Nanobody recognition of a sigma-70 region 4 domain protein

The target is an RNA polymerase sigma-70 region 4 domain-containing protein, or possibly a single domain of it. Its site is largely helical, with hydrophobic side chains lying among polar and charged ones.

Target sequence: MDTVGAELHAFLIQLGKKPDCVSHKTAHYVEHILHLLSADDEETLLHFYGIFGHRQETLKSLADERKISMEELAAQIAKHLRQLAITPEWQMVKNLIHPQ

Starting nanobody (VHH): QVQLQESGGGLVQAGGSLTLSCAVSGLTFSKYAMGWFRQAPGKEREFVAAIRRSGGSTYYTDSVKGRFTISRDNAKNTVFLQMNSLKPEDTAVYYCAADFLDWEALLRQENYYDYWGQGTQVTVSS

Predicted starting complex, target first:
């Protein structure tokens, strides 16, 4: 489950901790990748990772807000990460953050 | 109601040992990864150890490797931290926490833990 999307997952954790770990240009491309999801699914990732000015929220907090189980929300997040990780857009961003 | 209750803290001389316990109720314990964190006076809370829900994988911060052992007993809904060769630097309030996702990259990251105990004081005198 974690194999696909593991690099994207690790990057989003880092981005939430240190927003300046990437250039403004790279940050813009990452936002573009998130726009590939529906508005609701993007909102979930923005808050789960606490990125682009959003307050980070736990799985429990988000699940309560969405009135679904933590199991259902965890599956949704894992699905979204896998969906984004296979996109050409993510492959381009990987080259920007790991050029070497 | 989910409750995490730490116990086993106290005063101990350097070189000594303590076992911390964390009793968990109000959740399906076998579905959660468990972690121990600590906060010394005037410092940020830091990761100490984590154990996956399976009990098969354990993780430690470098300063405690070889001295501390995390374990769990799913039949008793309890996670343990065996602390050996204690040093004054180990003095802190120790917190247990529960994480539903059980994703390896998140186990060291306190922000992703869903439930927290109130903490137990460990004081190591020289």
């Amino acid at each position: 489950m974690d194999t696909v999307g593991a690099e994207l997952h690790a990057f989003l954790i880092q981005l939430g901790k240190k927003p300046d770990c990437v250039s403004h240009k790279t940050a813009h491309y990452v936002e573009h990748i998130l726009h590939l999801l529906s508005a609701d699914d993007e909102e979930t990732l923005l808050h789960f990772y606490g990125i682009f000015g959003h307050r980070q929220e736990t799985l429990k907090s988000l699940a309560d807000e969405r009135k679904i189980s933590m199991e259902e929300l965890a599956a949704q997040i894992a699905k979204h990460l896998r969906q984004l990780a296979i996109t050409p857009e993510w492959q381009m961003v990987k080259n920007l953050i790991h050029p070497q | 109601q989910v409750q995490l209750q730490e116990s086993g803290g106290g005063l101990v001389q350097a070189g000594g040992s303590l076992t911390l316990s964390c009793a968990v109720s109000g959740l399906t314990f076998s579905k959660y990864a468990m972690g121990w964190f600590r906060q010394a006076p005037g410092k940020e809370r830091e990761f100490v150890a984590a154990i996956r829900r399976s009990g098969g994988s354990t993780y430690y911060t470098d300063s405690v490797k070889g001295r501390f052992t995390i374990s769990r007993d799913n039949a008793k809904n309890t996670v343990f931290l065996q602390m050996n060769s204690l040093k004054p630097e180990d003095t802190a309030v120790y917190y247990c926490a529960a994480d539903f996702l059980d994703w390896e990259a998140l186990l060291r990251q306190e922000n992703y833990y869903d439930y927290w105990g109130q903490g137990t004081q460990v004081t190591v005198s020289s």

Numbering runs sequentially along each chain and follows no antibody scheme. Every structure and binding effect here is a computer prediction, not a measurement.

The site includes the target's hydrophobic I13, F48, L59, M70, A74, I77, A78 and L81, along with H9, K17, Q56, K60 and E71. The starting nanobody meets it mainly through CDR3, joined by Y32 of CDR1. Each design is made from the best one so far, called the baseline, and is compared with it.

1. The mutation F100->L changes a CDR3 residue whose ring rests against the target's L59, M70 and E71. The design scores far below the baseline and is dropped. No reliable binding arrangement is predicted, so the leucine's contacts are unknown. Since leucine is also hydrophobic, the result suggests that this surface needs the reach or flat face of a ring.

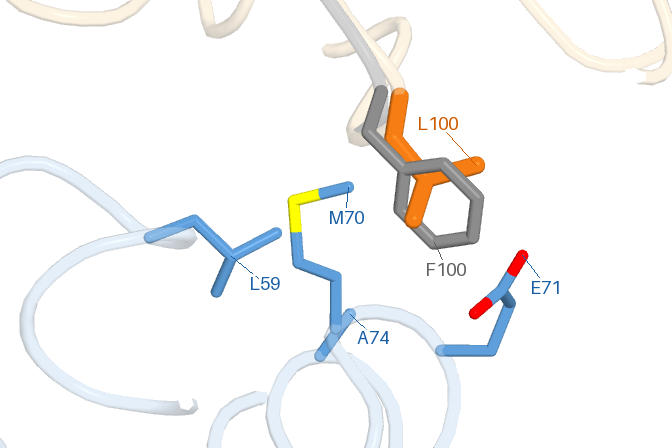
F100->L beside target L59, M70, E71 and A74, with the old side chain in gray, the new one in orange and target residues in blue. In every panel, a dashed line is a polar contact in that particular model; a bond that most other predictions lack is treated as absent in the text.

2. This design combines L101->Q and D114->E in CDR3. L101 lies against target F48, L59 and A74, while D114 hydrogen-bonds to the backbone of target L59 and K60 and leans on K60. The pair scores far below the baseline, and the nanobody cannot be placed with confidence. A polar amide may suit the hydrophobic patch poorly, or the longer acid may overshoot its backbone partners.

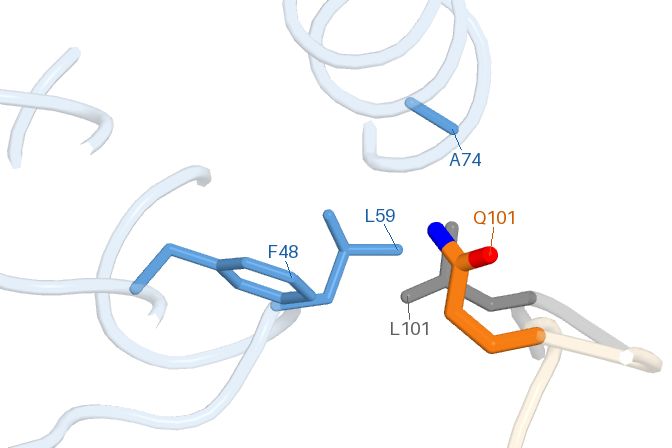
L101->Q, overlaid on the earlier design's pose, with target F48, L59 and A74.

3. Two other CDR3 residues change in L106->Y and Y115->S. The leucine touches the target's H9, I13 and F48, and the tyrosine lies along its K60. Scoring far below the baseline, the design yields no dependable complex. Crowding at 106 and the loss of a ring against the lysine are both plausible causes, and the pairing does not separate them.

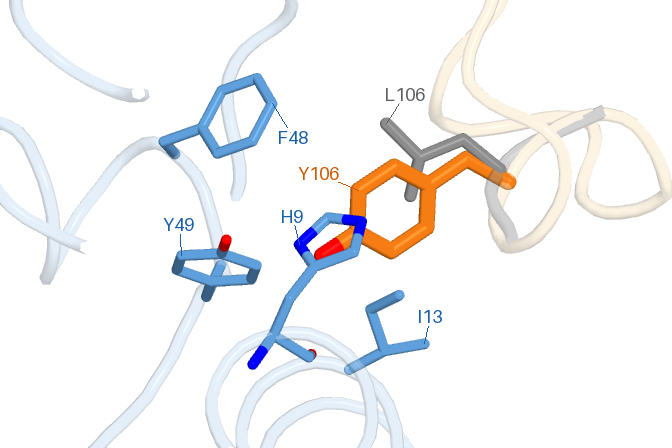
L106->Y, superposed on the earlier design's pose, with target H9, I13, F48 and Y49.

4. Y112->K puts a flexible, positively charged chain in place of the CDR3 tyrosine that meets target F48. The result scores far below the baseline, and its binding geometry is uncertain. Lysine probably makes a poor partner for the phenyl ring, although either the added charge or the lost shape could be responsible.

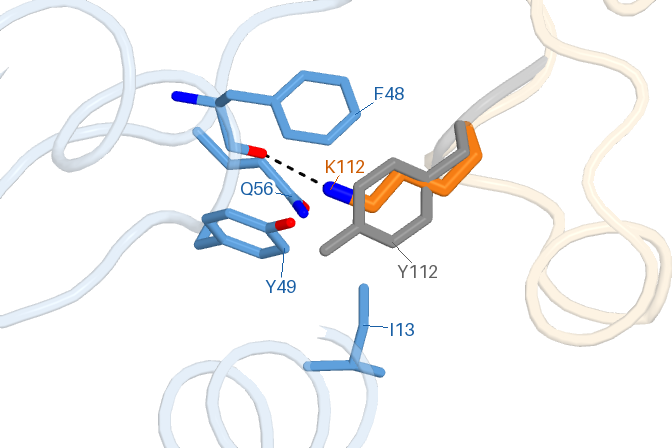
Y112->K near target I13, F48, Y49 and Q56.

5. At the same position, Y112->M replaces the ring against target F48 with an uncharged, hydrophobic chain. This design also scores far below the baseline and has no trustworthy placement. Charge alone therefore seems not to explain the lysine result, and some feature of tyrosine, most likely its rigid aromatic ring, appears to matter.

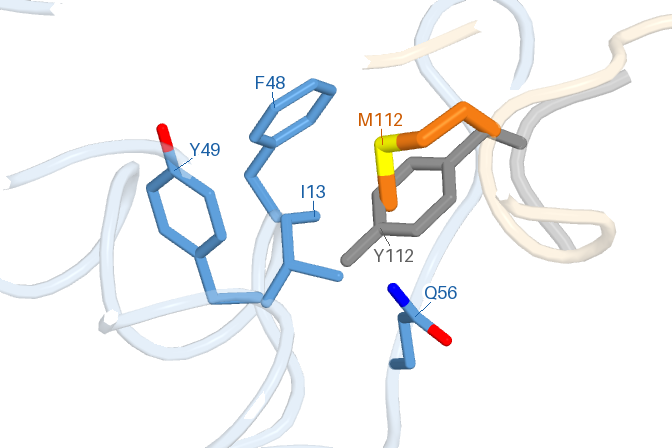
Y112->M with target I13, F48, Y49 and Q56.

6. A105->E lengthens a CDR3 alanine that only grazes the target's H9 and I13. The design scores above the baseline and takes its place, so E105 is carried forward. The glutamate now lies against H9. Its extra length likely closes a gap that a methyl group leaves open, and an acid is a reasonable neighbor for histidine, though no hydrogen bond or salt bridge is modelled between them.

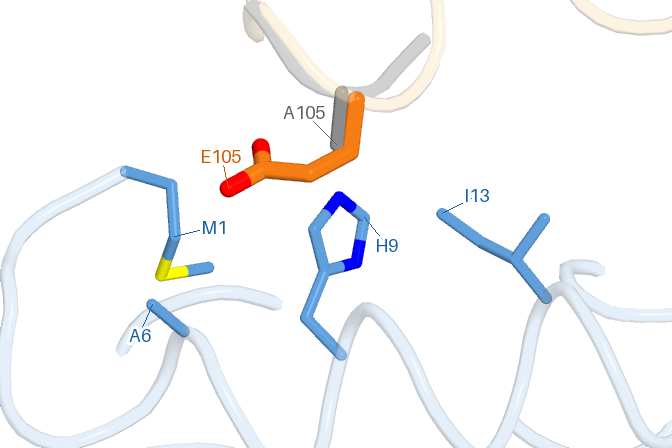
A105->E among target M1, A6, H9 and I13.

7. Y113->W and Y115->L alter two CDR3 tyrosines, the first brushing target T58 and the second resting on target K60. Together they score far below the baseline. W113 still brushes T58 and L115 still meets K60, while the nanobody's Q109 loses its contact with target I13. These small changes do not explain so large a drop.

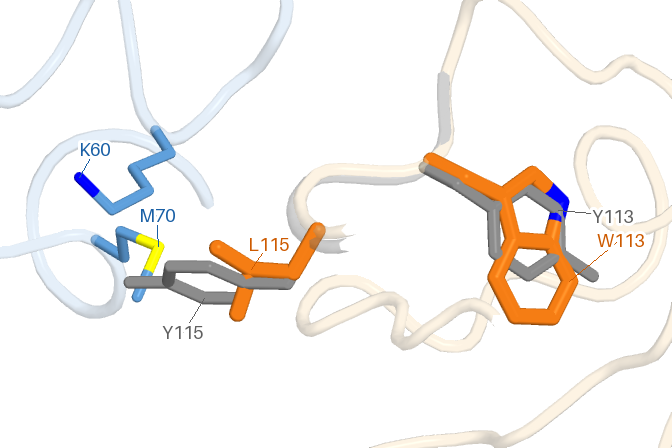
Y115->L and Y113->W, shown with target K60 and M70.

8. Y32->R in CDR1 is paired with Y115->W in CDR3. In the baseline, Y32 makes only glancing contact with target M70, and Y115 lies on target K60. The design scores far below that baseline. R32 finds no lasting partner, whereas W115 keeps K60 and reaches M70; the nanobody's W103 and D114 also gain target F48 and M70, respectively. Added contacts evidently need not improve a design. The cost may come from losing the ring at 32 or enlarging the one at 115.

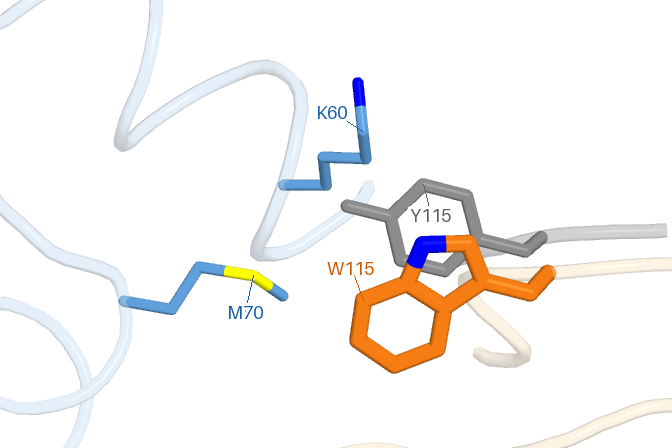
Y115->W beside target K60 and M70.

9. Y32->M changes only the CDR1 tyrosine that skims target M70. This single mutation scores far below the baseline and leaves the nanobody without a reliable position on the target. So light a contact hardly accounts for the effect. One possibility is that a ring at 32 helps hold the nanobody's own loops in shape.

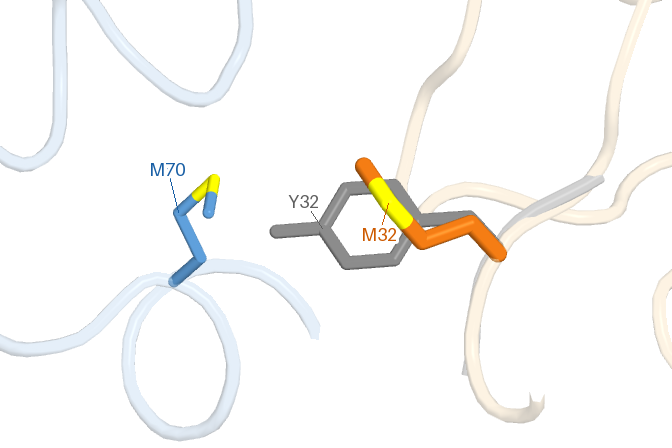
Y32->M, laid over the earlier design's pose, with target M70.

10. F100->Y and L106->H make two CDR3 residues more polar. F100 covers target L59, M70 and E71, and L106 contacts target H9, I13 and F48. The design scores about level with the baseline, which is retained. Y100 keeps the old partners and adds A74, while H106 keeps H9 and I13 but leaves F48. Elsewhere, the nanobody's E105, Y112 and D114 gain target A10, I13 and M70, respectively, and its Q109 loses I13. Set beside design 1, this supports a need for a ring at 100, although the two mutations could be offsetting each other.

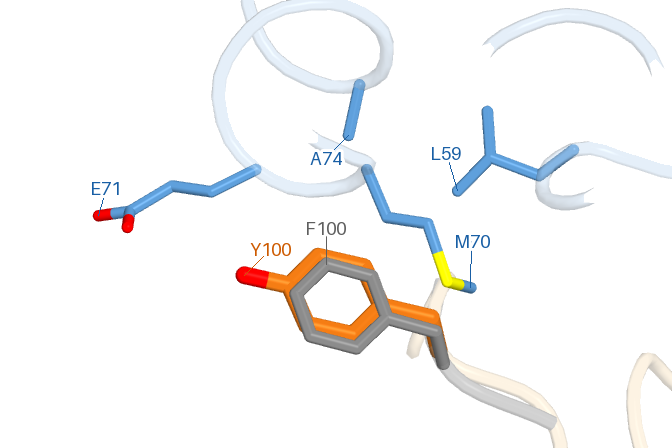
F100->Y with target L59, M70, E71 and A74.

11. Q109->L removes an amide from CDR3. This glutamine hydrogen-bonds to target K17 in the starting complex, but in the baseline it rests on target I13. The leucine variant scores above the baseline and succeeds it. L109 itself touches I13 only lightly. Around it, the nanobody's W103 gains target F48, and its Y112 hydrogen-bonds to the F48 backbone and packs against target Q56, where N111 of the nanobody no longer packs. The benefit may thus be indirect, arising from the way the loop settles.

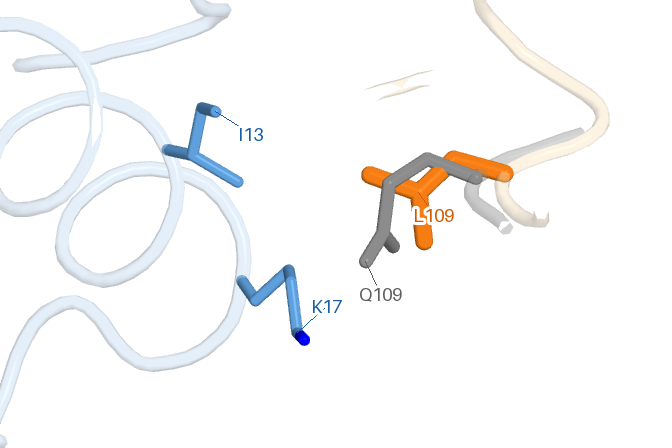
Q109->L near target I13 and K17.

12. E105->T and D114->T turn two CDR3 acids into threonines. E105 sits against target H9, and D114 contacts target K60 while hydrogen-bonding to the backbone of L59 and K60. The design scores far below the baseline, with no convincing complex predicted. Threonine may be unable to reproduce the carboxylate's backbone bonds, but shortening residue 105 could also contribute.

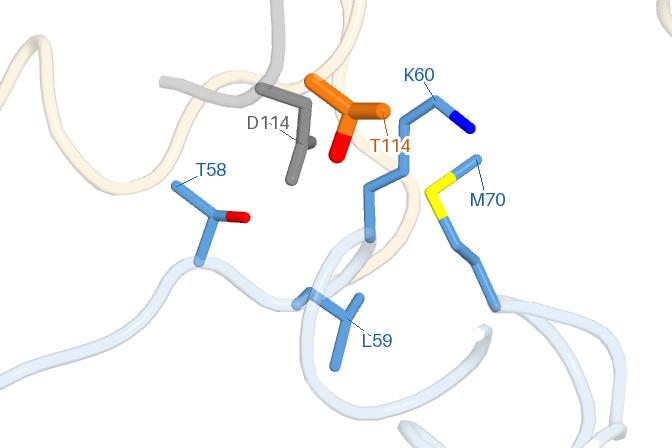
D114->T beside target T58, L59, K60 and M70.

13. W103->Y shrinks the CDR3 tryptophan that spreads across the target's M1, H9, F48, I77 and A78. With tyrosine there, the design scores far below the baseline, and its placement is unresolved. Aromatic character alone seems insufficient, perhaps because a single ring cannot span the surface that the indole covers.

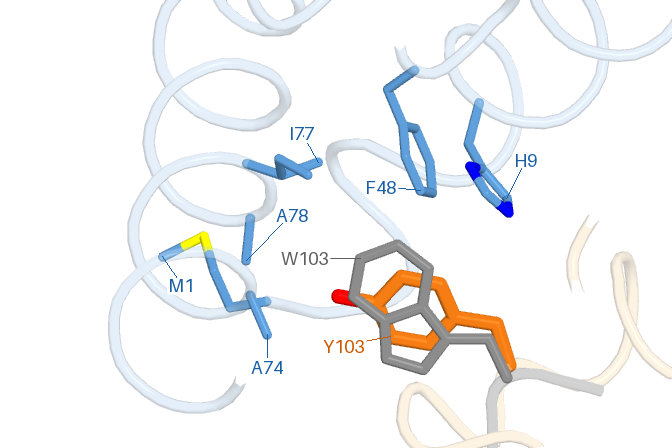
W103->Y among target M1, H9, F48, A74, I77 and A78.

14. W103->M offers a flexible hydrophobic chain to the same tryptophan's partners, target M1, H9, F48, I77 and A78. Again the design scores far below the baseline and gives no dependable geometry. Taken together, the two replacements suggest that this part of the site needs the breadth and rigidity of tryptophan.

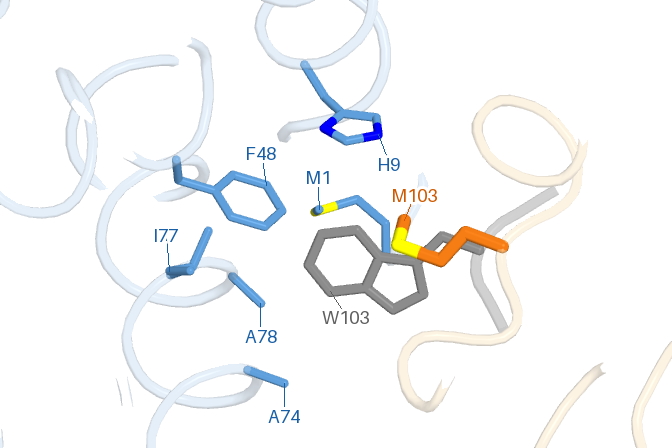
W103->M with target M1, H9, F48, A74, I77 and A78.

15. Y32->F in CDR1 accompanies D99->L in CDR3. Y32 now rests on target M70, while D99 has no persistent partner on the target. The pair scores above the baseline, and both mutations are carried forward. F32 stays on M70, and L99 likewise makes no lasting contact. The nanobody's K31 gains a salt bridge to target E71, its F100 reaches target A74, and its W103 trades target F48 for L81. Its L101 leaves target L59, and its N111 loses a backbone hydrogen bond to target Q56. The hydroxyl at 32 appears dispensable, and the loops may seat differently, but neither mutation can be credited alone.

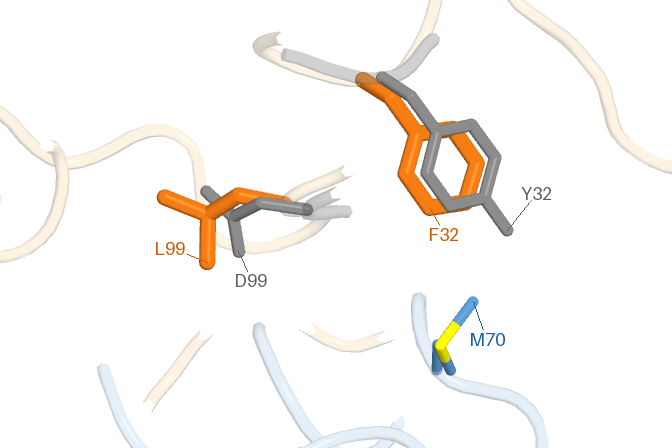
Y32->F and D99->L, shown with target M70.

16. K31->E reverses the charge of the CDR1 lysine that forms the salt bridge with target E71. The design scores about the same as the baseline and is not adopted. E31 has no steady partner on the target. The bridge probably contributes little, as is common when water competes for charged groups at a protein surface.

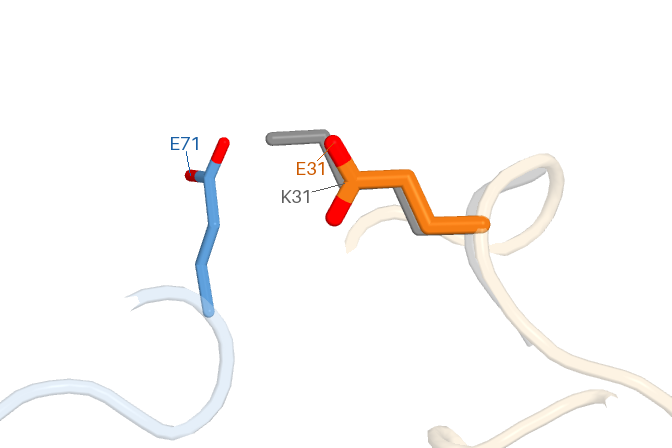
K31->E near target E71.

17. K31->N replaces the same lysine, paired with target E71, by a short neutral amide. This design scores on a par with the baseline, so lysine stays. N31 only brushes E71. With both an acid and an amide tolerated, the predicted binding seems to depend little on the charge here.

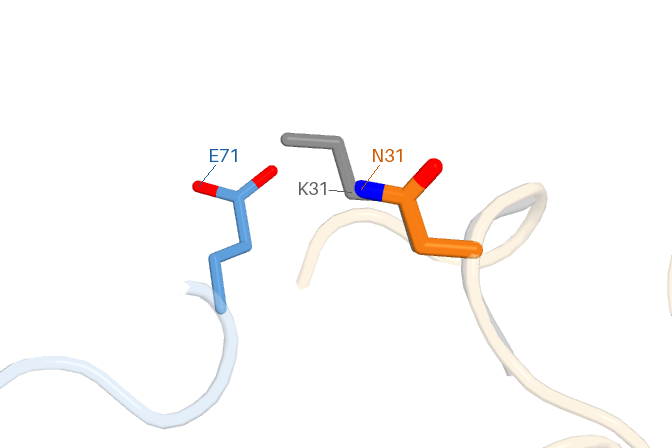
K31->N beside target E71.

18. L101->F and N111->M come together in CDR3. L101 contacts target F48 and A74, and N111 both touches and hydrogen-bonds to target Q56. The combination scores below the baseline. F101 adds target L59 and I77, while M111 stays against Q56 without the hydrogen bond. The nanobody's W103 loses I77, its L109 shifts from target I13 to K17, and its E105 gains target A10. The larger ring may compete with W103 for space, or the missing hydrogen bond may be the cost.

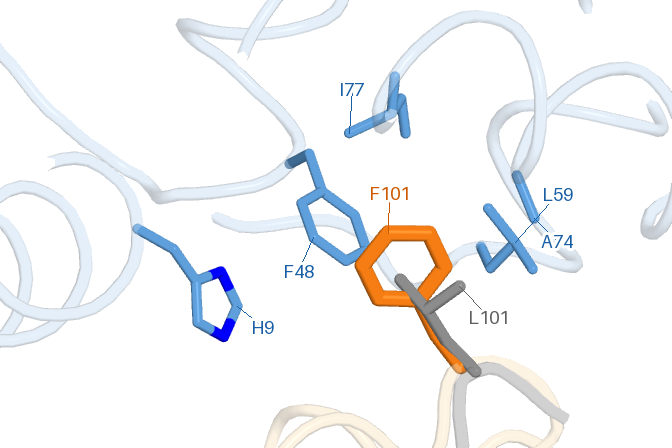
L101->F among target H9, F48, L59, A74 and I77.

19. E105->H and Y112->I change the CDR3 residues that lie against target H9 and F48, respectively. The design scores far below the baseline. H105 meets target A10 instead of H9, and I112 remains on F48. The nanobody's L101 and L109 gain target L59 and K17, and its E104 forms a backbone hydrogen bond to H9, but its F100 loses target A74 and its N111 loses the hydrogen bond to target Q56. A penalty for removing the ring at 112 would agree with designs 4 and 5, though histidine may share the responsibility.

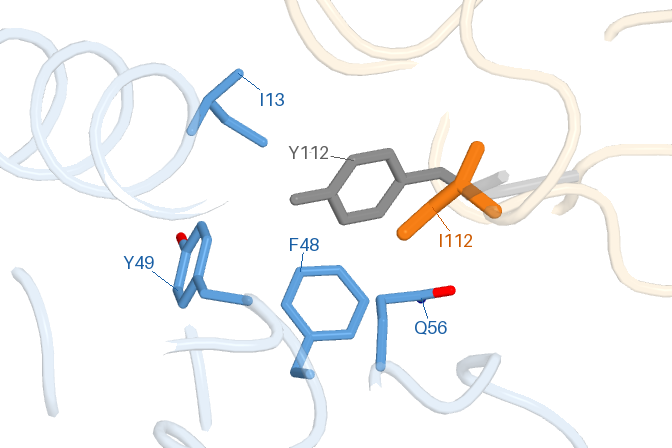
Y112->I with target I13, F48, Y49 and Q56.

The best design overall is design 15, which carries Y32->F, D99->L, A105->E and Q109->L. It scores far above the starting nanobody, and its interface is predicted with confidence.

Final sequence: QVQLQESGGGLVQAGGSLTLSCAVSGLTFSKFAMGWFRQAPGKEREFVAAIRRSGGSTYYTDSVKGRFTISRDNAKNTVFLQMNSLKPEDTAVYYCAALFLDWEELLRLENYYDYWGQGTQVTVSS

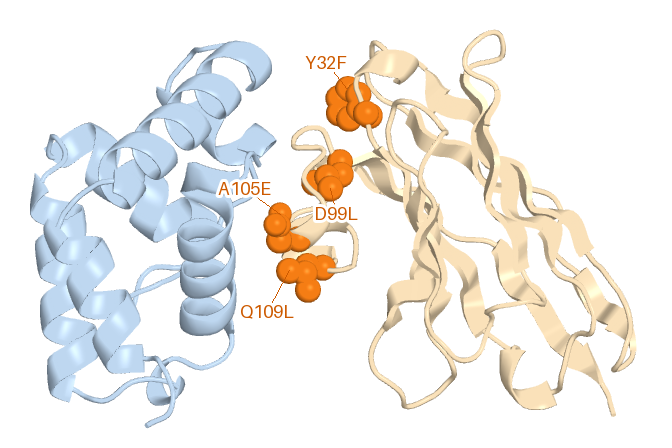
The whole final complex, with the target in pale blue, the nanobody in pale orange and the side chains that differ from the start as orange spheres.

Against this target, the predictions favor an interface built on aromatic side chains. The clearest preferences are for tryptophan at nanobody position 103, spanning target H9, I77, A78 and L81; a ring at 100, over target L59, M70 and E71; tyrosine at 112, against target F48; and a ring at 32, beside target M70. Every non-aromatic replacement tried alone at these positions scores far below its baseline, as does tyrosine at 103.

Around these rings, the predictions favor glutamate over alanine at 105, next to target H9, and leucine over glutamine at 109, next to target I13. Leucine at 99 is supported only in company with F32. There is also a case for keeping the nanobody's L101 on the hydrophobic patch, N111 bonded to target Q56, D114 bonded to the backbone of target L59 and K60, and Y115 along K60, although this evidence comes entirely from paired mutations. Position 106 appears to accept histidine as well as leucine, at least alongside Y100, and position 31 tolerates either charge.

The changes to avoid, on these predictions, are trading an interface ring for an aliphatic or charged chain and shrinking W103. Extra contacts or a salt bridge are not in themselves a sign of stronger predicted binding.